Engineer: The surface in question lies on a bacterial anti-sigma factor antagonist: a strand near the N-terminus, a neighboring helix and a little of a loop, mixing hydrophobic and charged side chains. The binder meant to cover it is a nanobody.

Target sequence: MENKLKVKVSLIDDKICVLTIFGELTIFSNDFDLFVKEVNAYMKMGIFRFILDLTNLNYIDSSGIGVIIRLATNASKHNTKIITICNNAQVLRIFSVSNIDKILKFVKSVNEGLEFYNNDQGVSQ

Starting nanobody: DVQLVESGGGLVHPGGSLRLSCAASGRTSGLKGMGWFRQAPGKDREFVAAIVLNSDIEYYADSVQGRFTISRDNDKNSVYLQMNSLKPEDTAVYYCAASLSPLLLPLRGVYDYWGRGTQVTVSS

Here is the predicted structure of the unmutated complex.
Amino acid sequence: MENKLKVKVSLIDDKICVLTIFGELTIFSNDFDLFVKEVNAYMKMGIFRFILDLTNLNYIDSSGIGVIIRLATNASKHNTKIITICNNAQVLRIFSVSNIDKILKFVKSVNEGLEFYNNDQGVSQ
Amino acid sequence: DVQLVESGGGLVHPGGSLRLSCAASGRTSGLKGMGWFRQAPGKDREFVAAIVLNSDIEYYADSVQGRFTISRDNDKNSVYLQMNSLKPEDTAVYYCAASLSPLLLPLRGVYDYWGRGTQVTVSS
């Protein structure tokens, strides 16, 4: 029922971007192109710590996977990973088939993601 | 050529609620985003919430996430800020702002138009 893409964005301490994504993240989503442009704008500003809260994400296609890969690649360049919260079996299966699960860090909550980044600071180049 | 008028401010006890409204008028067809900032005495103006017009992309400052909700009227250039569970630190003048760009709405510098502000006071 909730198939329309909706995104909530929070920027914490000008360093950590929390993306809460609802519905479906696909090439056909109404705001997909705008979402891609916004993610790129944050990376251009130097943001590389992203927490993806996918708790309410119902589906993702190859285009959505491409966005996550771009975020993960950017994080890897800064010696870290992007943080993902996801317990939807269908989405997790898509991640596994796409081999993206190997480059993501899974946690149970946004707070756990914040703790990860707080413990990771101070030694990154 | 764009005018923003805020309303709905007032005095409320901690834990209370207020709903702010902002109406845009004038040459509004180019507006792509609208949002709310606030300024407490002695502090810089800080981002509160914003929404990309004609989309479901919303932005929130960490300090208000889960307590405040931004929304818009689909047929009007009006945005609303529902403020729940108000705290004394929410006391500030709240400003409506509007942007010709849909990107990076948490950043104050991307906004082209500003309202005059409405006072919100949260006090015992």
């Amino acid at each position: 029922m909730e198939n329309k893409l909706k995104v909530k964005v929070s920027l914490i301490d000008d360093k950590i971007c929390v993306l809460t994504i609802f519905g479906e993240l696909t090439i056909f989503s109404n705001d997909f192109d705008l979402f891609v442009k916004e993610v790129n704008a944050y990376m251009k500003m130097g943001i590389f710590r992203f927490i993806l809260d996918l708790t309410n994400l119902n589906y993702i296609d190859s285009s959505g996977i491409g966005v996550i890969i771009r975020l993960a690649t950017n994080a890897s360049k800064h010696n870290t990973k992007i943080i993902t919260i996801c317990n939807n079996a269908q989405v997790l299966r898509i991640f596994s088939v796409s081999n993206i699960d190997k480059i993501l860090k899974f946690v149970k909550s946004v707070n756990e993601g914040l703790e990860f980044y707080n413990n990771d600071q101070g030694v990154s180049q | 050529d764009v005018q923003l008028v805020e309303s709905g401010g007032g005095l409320v006890h901690p834990g209370g609620s207020l709903r702010l409204s902002c109406a845009a008028s004038g040459r509004t067809s180019g507006l792509k985003g609208m949002g709310w900032f606030r300024q407490a005495p002695g502090k810089d103006r800080e981002f509160v919430a914003a929404i990309v017009l004609n989309s479901d992309i919303e932005y929130y400052a960490d300090s208000v996430q889960g307590r405040f909700t931004i929304s818009r009227d689909n047929d009007k250039n009006s945005v609303y800020l529902q403020m729940n569970s108000l705290k004394p630190e929410d006391t500030a003048v709240y400003y409506c702002a509007a942007s010709l760009s849909p990107l990076l709405l948490p950043l104050r510098g991307v906004y082209d138009y500003w309202g005059r502000g409405t006072q919100v006071t949260v006090s015992s």

Analyst: The structures are computer models, and every effect on binding is predicted from them, not measured. Residues are numbered sequentially along each chain, without an antibody scheme. Each design mutates the incumbent, the best nanobody so far, and is compared with it.

Engineer: What happens with glutamine in place of Asn54 in CDR2, plus isoleucine in place of Leu103 and phenylalanine in place of Leu104 in CDR3?

Analyst: The design ranks worse. Neither it nor the starting nanobody is placed reliably on the target, so contacts cannot explain why.

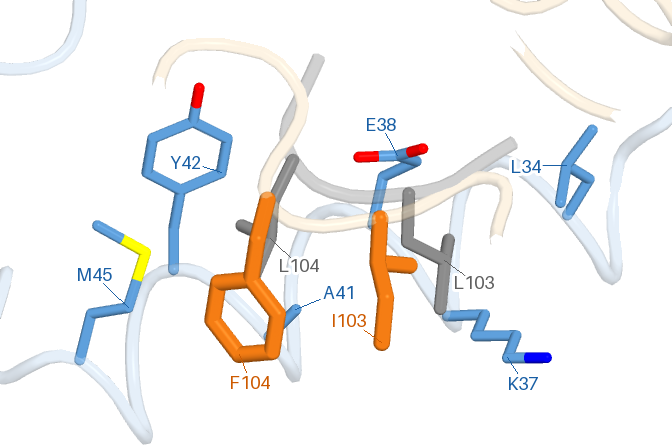
Mutations to Ile103 and Phe104 near target Lys37, Glu38 and Tyr42, with old side chains gray, new ones orange and target residues blue. Dashes in these pictures mark polar contacts in a single prediction; some don't hold up in repeat predictions, and the text doesn't count them.

Engineer: And arginine in place of Tyr59, in CDR2?

Analyst: Predicted binding is weaker. An aromatic ring gives way to a flexible, positive side chain, and the binding position stays uncertain.

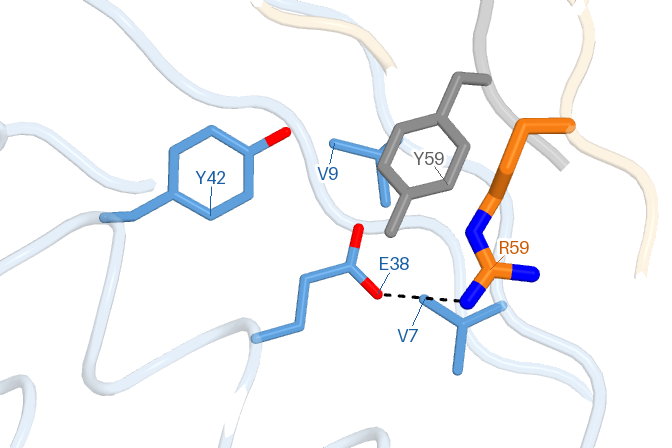
Arginine in place of Tyr59, with target Val9, Glu38 and Tyr42.

Engineer: Glycine in place of Pro102, in CDR3?

Analyst: The calculation disfavors it. Glycine may loosen a loop that proline restrains, though no dependable model of the complex supports that inference.

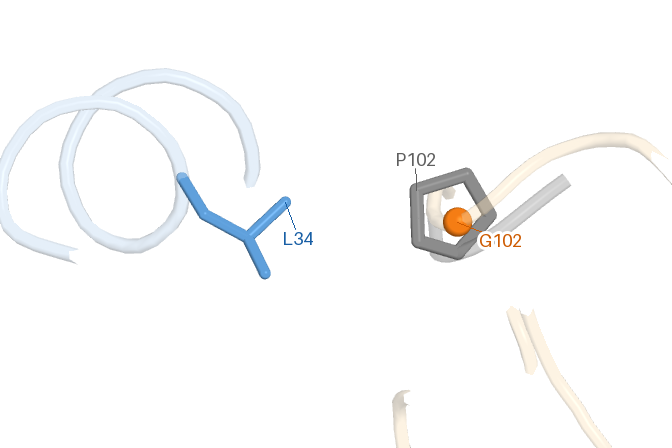
Glycine in place of Pro102, with target Leu34.

Engineer: What about tyrosine in place of Leu104?

Analyst: It comes out behind in the prediction. The side chain becomes larger and aromatic, but its partners on the target cannot be assigned.

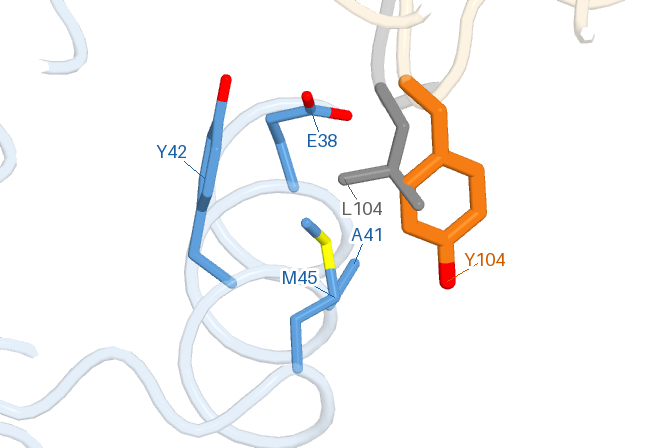
Tyrosine in place of Leu104, with target Ala41, Tyr42 and Met45.

Engineer: Lysine in place of Ile57 and arginine in place of Tyr59, both in CDR2?

Analyst: That pair ranks worse. Adding two positive charges leaves the nanobody without a settled orientation.

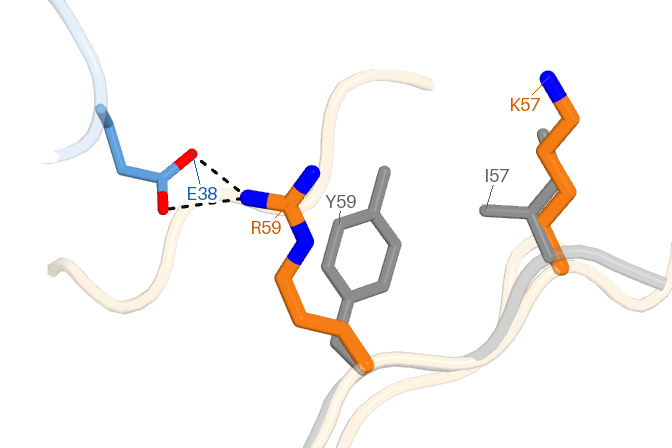
Mutations to Lys57 and Arg59 with target Glu38, the old binder laid onto the new pose.

Engineer: Suppose CDR3 takes arginine in place of Pro102, glycine in place of Leu104 and asparagine in place of Pro106.

Analyst: Predicted binding is weaker, so the starting nanobody remains the incumbent. The loop becomes more polar and probably more flexible, but the model is too uncertain to interpret.

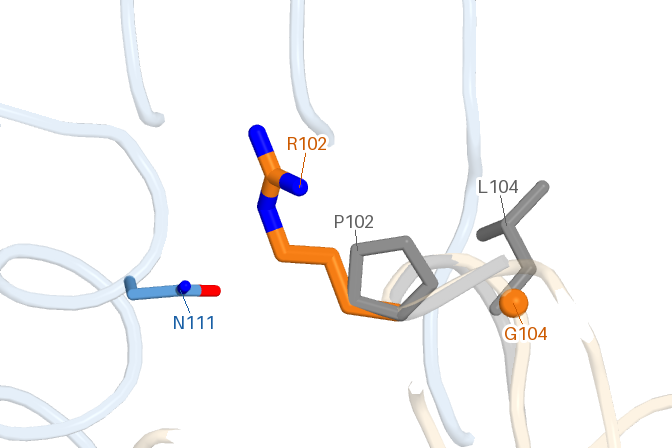
Mutations to Arg102 and Gly104 with target Asn111, the old binder laid onto the new pose.

Engineer: Isoleucine in place of Pro106, alone?

Analyst: It is disfavored by the calculation. A branched hydrophobic side chain replaces the proline ring, with no trustworthy contacts to account for the result.

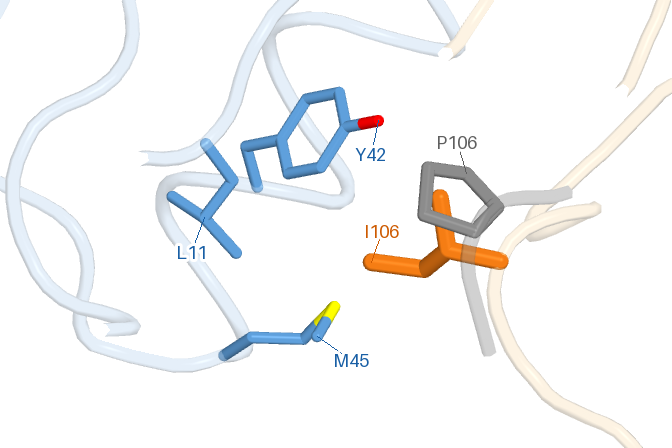
Isoleucine in place of Pro106, with target Leu11, Tyr42 and Met45.

Engineer: Phenylalanine in place of Ile57?

Analyst: This comes out far ahead in the prediction and becomes the incumbent. The previously uncertain complex is now well defined, with Phe57 nestled against the target's Val7 on the strand, Asp31 in the loop, and Leu34 and Phe35 on the helix. Isoleucine is hydrophobic too, so the gain probably comes from size and shape: a broad ring can span the space between strand and helix.

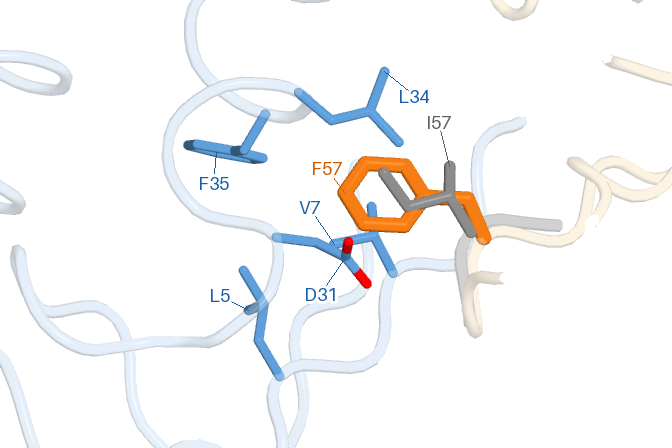
Phenylalanine in place of Ile57, with target Val7, Asp31, Leu34 and Phe35.

Engineer: With Phe57 carried forward, how does tryptophan in place of Leu104 fare?

Analyst: It ranks far worse. In the incumbent, Leu104 lies against target Ala41, Tyr42 and Met45, and its backbone hydrogen-bonds to target Glu38. With tryptophan, the placement becomes unreliable. The double ring may fit that helical surface poorly, consistent with the earlier results for aromatic residues here.

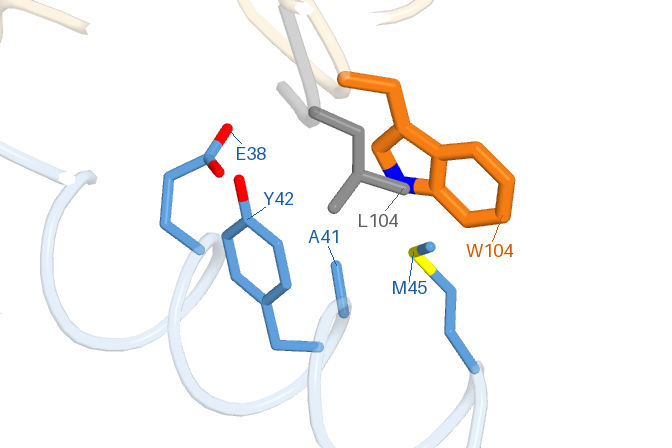
Tryptophan in place of Leu104, with target Glu38, Ala41, Tyr42 and Met45.

Engineer: Lysine in place of Tyr59, arginine in place of Pro102 and phenylalanine in place of Leu103?

Analyst: Predicted binding is much weaker. The incumbent's Tyr59 rests on target Val9 and Glu38, hydrogen-bonding to the latter. Its Pro102 meets target Leu34, and its Leu103 lies along target Lys37 and Glu38. The mutant has no clear docking position. Charged side chains may substitute poorly for that packing, but no single mutation can be blamed.

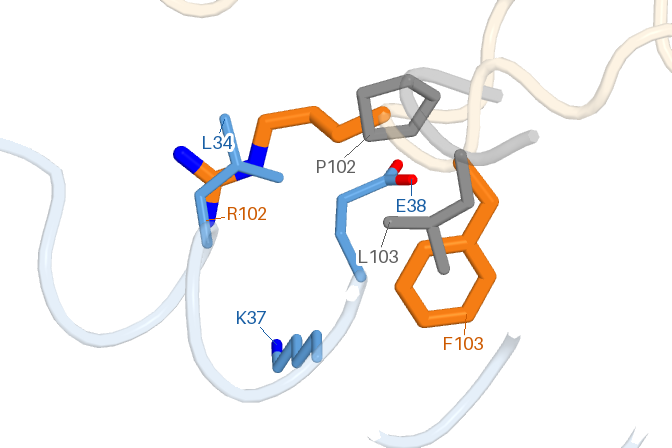
Mutations to Arg102 and Phe103, with target Leu34, Lys37 and Glu38.

Engineer: How about isoleucine in place of Phe57, serine in place of Leu103 and methionine in place of Pro106?

Analyst: The calculation strongly disfavors it, and the interface is no longer defined. Pro106 only grazes target Tyr42, whereas Phe57 and Leu103 make fuller contact. Reverting to Ile57 is a plausible cause, although the other mutations may contribute.

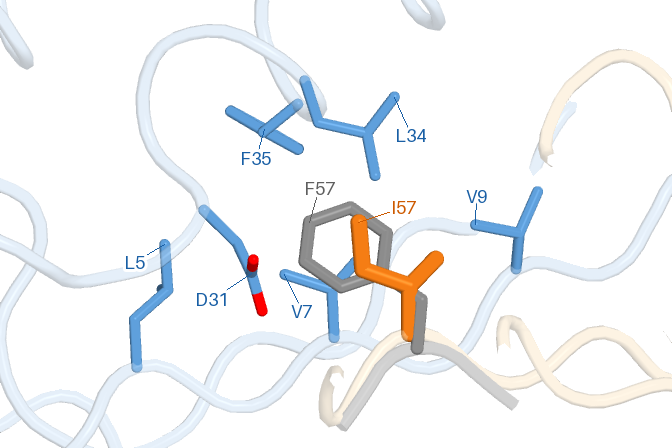
Isoleucine in place of Phe57, with target Val7, Leu34 and Phe35.

Engineer: Phenylalanine in place of Ser29 in CDR1, with glycine in place of Ser55 and isoleucine in place of Phe57 in CDR2?

Analyst: This falls far behind in the prediction, with no reliable placement. In the incumbent, Ser29 has no steady partner on the target, and Ser55 just brushes target Asp31 and Leu34. Suspicion again falls on losing the Phe57 ring.

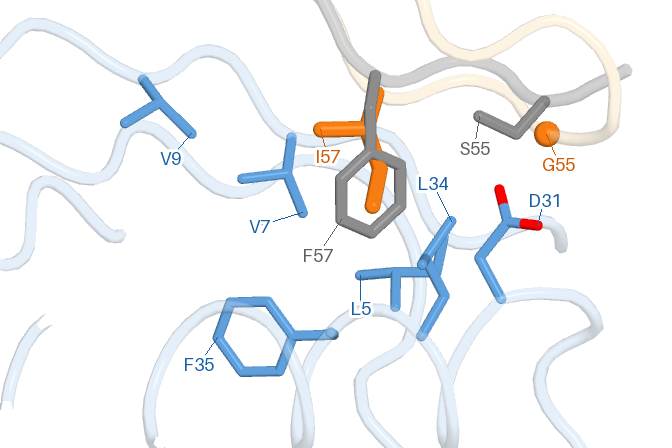
Mutations to Gly55 and Ile57, with target Val7, Asp31, Leu34 and Phe35.

Engineer: Tryptophan in place of Tyr59, methionine in place of Pro102 and phenylalanine in place of Leu107?

Analyst: The design ranks much worse. Leu107 in CDR3 sits against target Met45, so these mutations alter that contact along with those of Tyr59 and Pro102. All three replacements are larger and might crowd the interface, but their contacts cannot be modelled confidently.

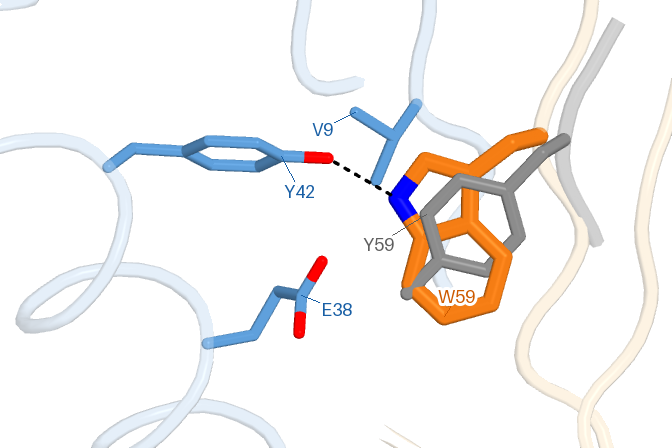
Tryptophan in place of Tyr59, with target Val9, Glu38 and Tyr42.

Engineer: Serine in place of Gly30, phenylalanine in place of Asp56 and arginine in place of Leu100?

Analyst: Predicted binding is stronger, and all three join Phe57 in the new incumbent. Binder positions 30 in CDR1 and 100 in CDR3 make no lasting target contact before or after. In CDR2, Asp56 lies against target Lys4 and Lys6, forming a salt bridge with Lys4. Phe56 loses that bridge but keeps both neighbors and a backbone-to-backbone hydrogen bond with target Val7. The ring may suit the lysines' hydrocarbon stems, though its contribution is not isolated.

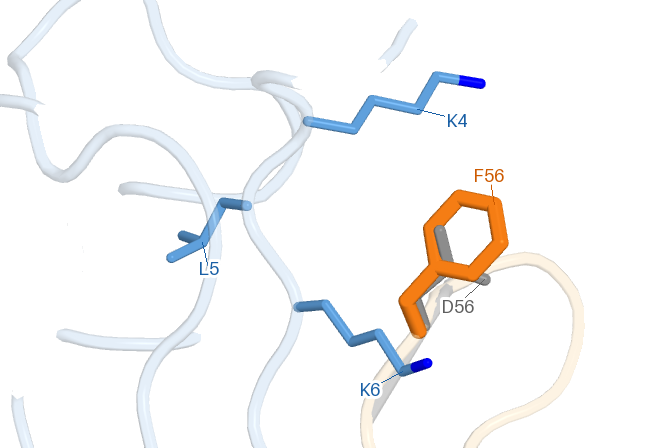
Phenylalanine in place of Asp56, with target Lys4, Leu5 and Lys6.

Engineer: From there, tyrosine in place of Phe56 and serine in place of Phe57?

Analyst: That is heavily disfavored by the calculation, and the docking turns uncertain. Tyrosine only adds a hydroxyl to the ring beside the target's lysines, while serine removes the ring lodged between strand and helix. The latter seems the likelier cause.

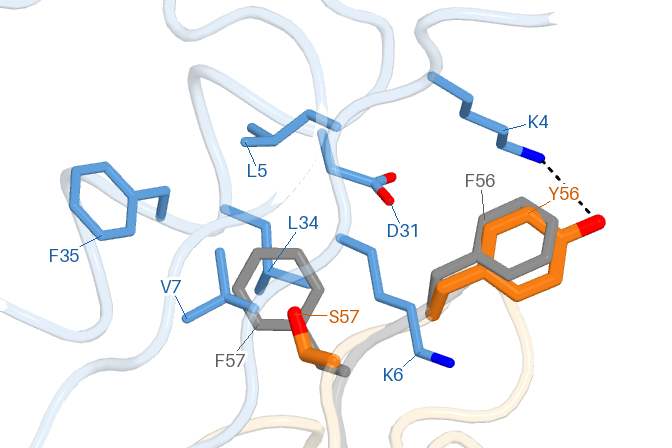
Mutations to Tyr56 and Ser57, with target Lys4, Lys6, Val7, Leu34 and Phe35.

Engineer: Phenylalanine in place of Ser29 and asparagine in place of Pro106?

Analyst: This ranks far better and becomes the incumbent. Binder position 29 still has no consistent target contact. Where Pro106 only skims target Tyr42, Asn106 hydrogen-bonds to it, which could explain the gain, though an indirect effect of Phe29 remains possible. Each mutation also appears in an earlier losing design, with different companions and without Phe57, so a losing combination need not condemn its parts.

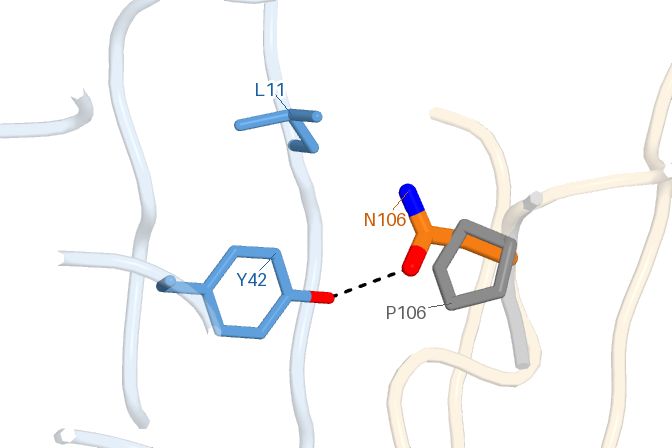
Asparagine in place of Pro106, with target Leu11 and Tyr42.

Engineer: Which design is best overall?

Analyst: That one, with predicted binding far stronger than the starting nanobody's. It carries Phe29, Ser30, Phe56, Phe57, Arg100 and Asn106.

Its sequence: DVQLVESGGGLVHPGGSLRLSCAASGRTFSLKGMGWFRQAPGKDREFVAAIVLNSFFEYYADSVQGRFTISRDNDKNSVYLQMNSLKPEDTAVYYCAASRSPLLLNLRGVYDYWGRGTQVTVSS

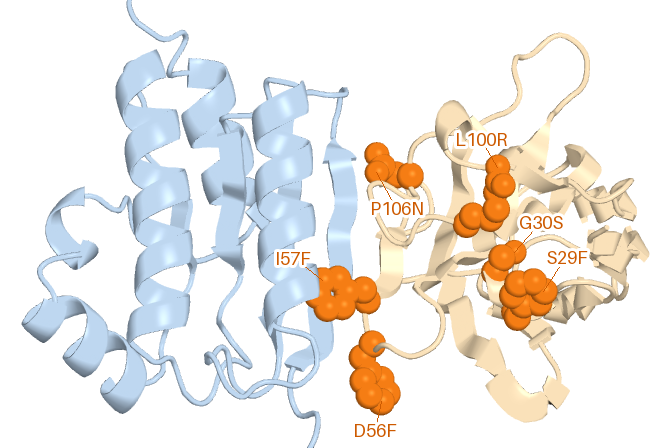
The whole final complex, target pale blue and binder pale orange, with side chains that differ from the start as orange spheres.

Engineer: So what does this target want from a binder?

Analyst: Most clearly, the predictions favor phenylalanine at binder position 57, between the target's strand and helix. Around it, the backbones of binder Phe56, Glu58 and framework Tyr60 pair with the target strand at Val7 and Val9. Binder Tyr59 links strand and helix, offering a ring for packing and a hydrogen bond to target Glu38.

Along the helix, they favor keeping CDR3's nonaromatic hydrophobic residues: Pro102 against target Leu34, and Leu103, Leu104 and Leu107 across the target face from Lys37 to Met45. The favored design also offers target Tyr42 a polar partner in Asn106, and does without the salt bridge to target Lys4.

The predictions argue against smaller or charged replacements for binder Phe57, aromatic bulk at 104, and positive charge at 59. Every design that replaces Tyr59, Pro102 or Leu103 also ranks worse, though most of that evidence comes from combined mutations.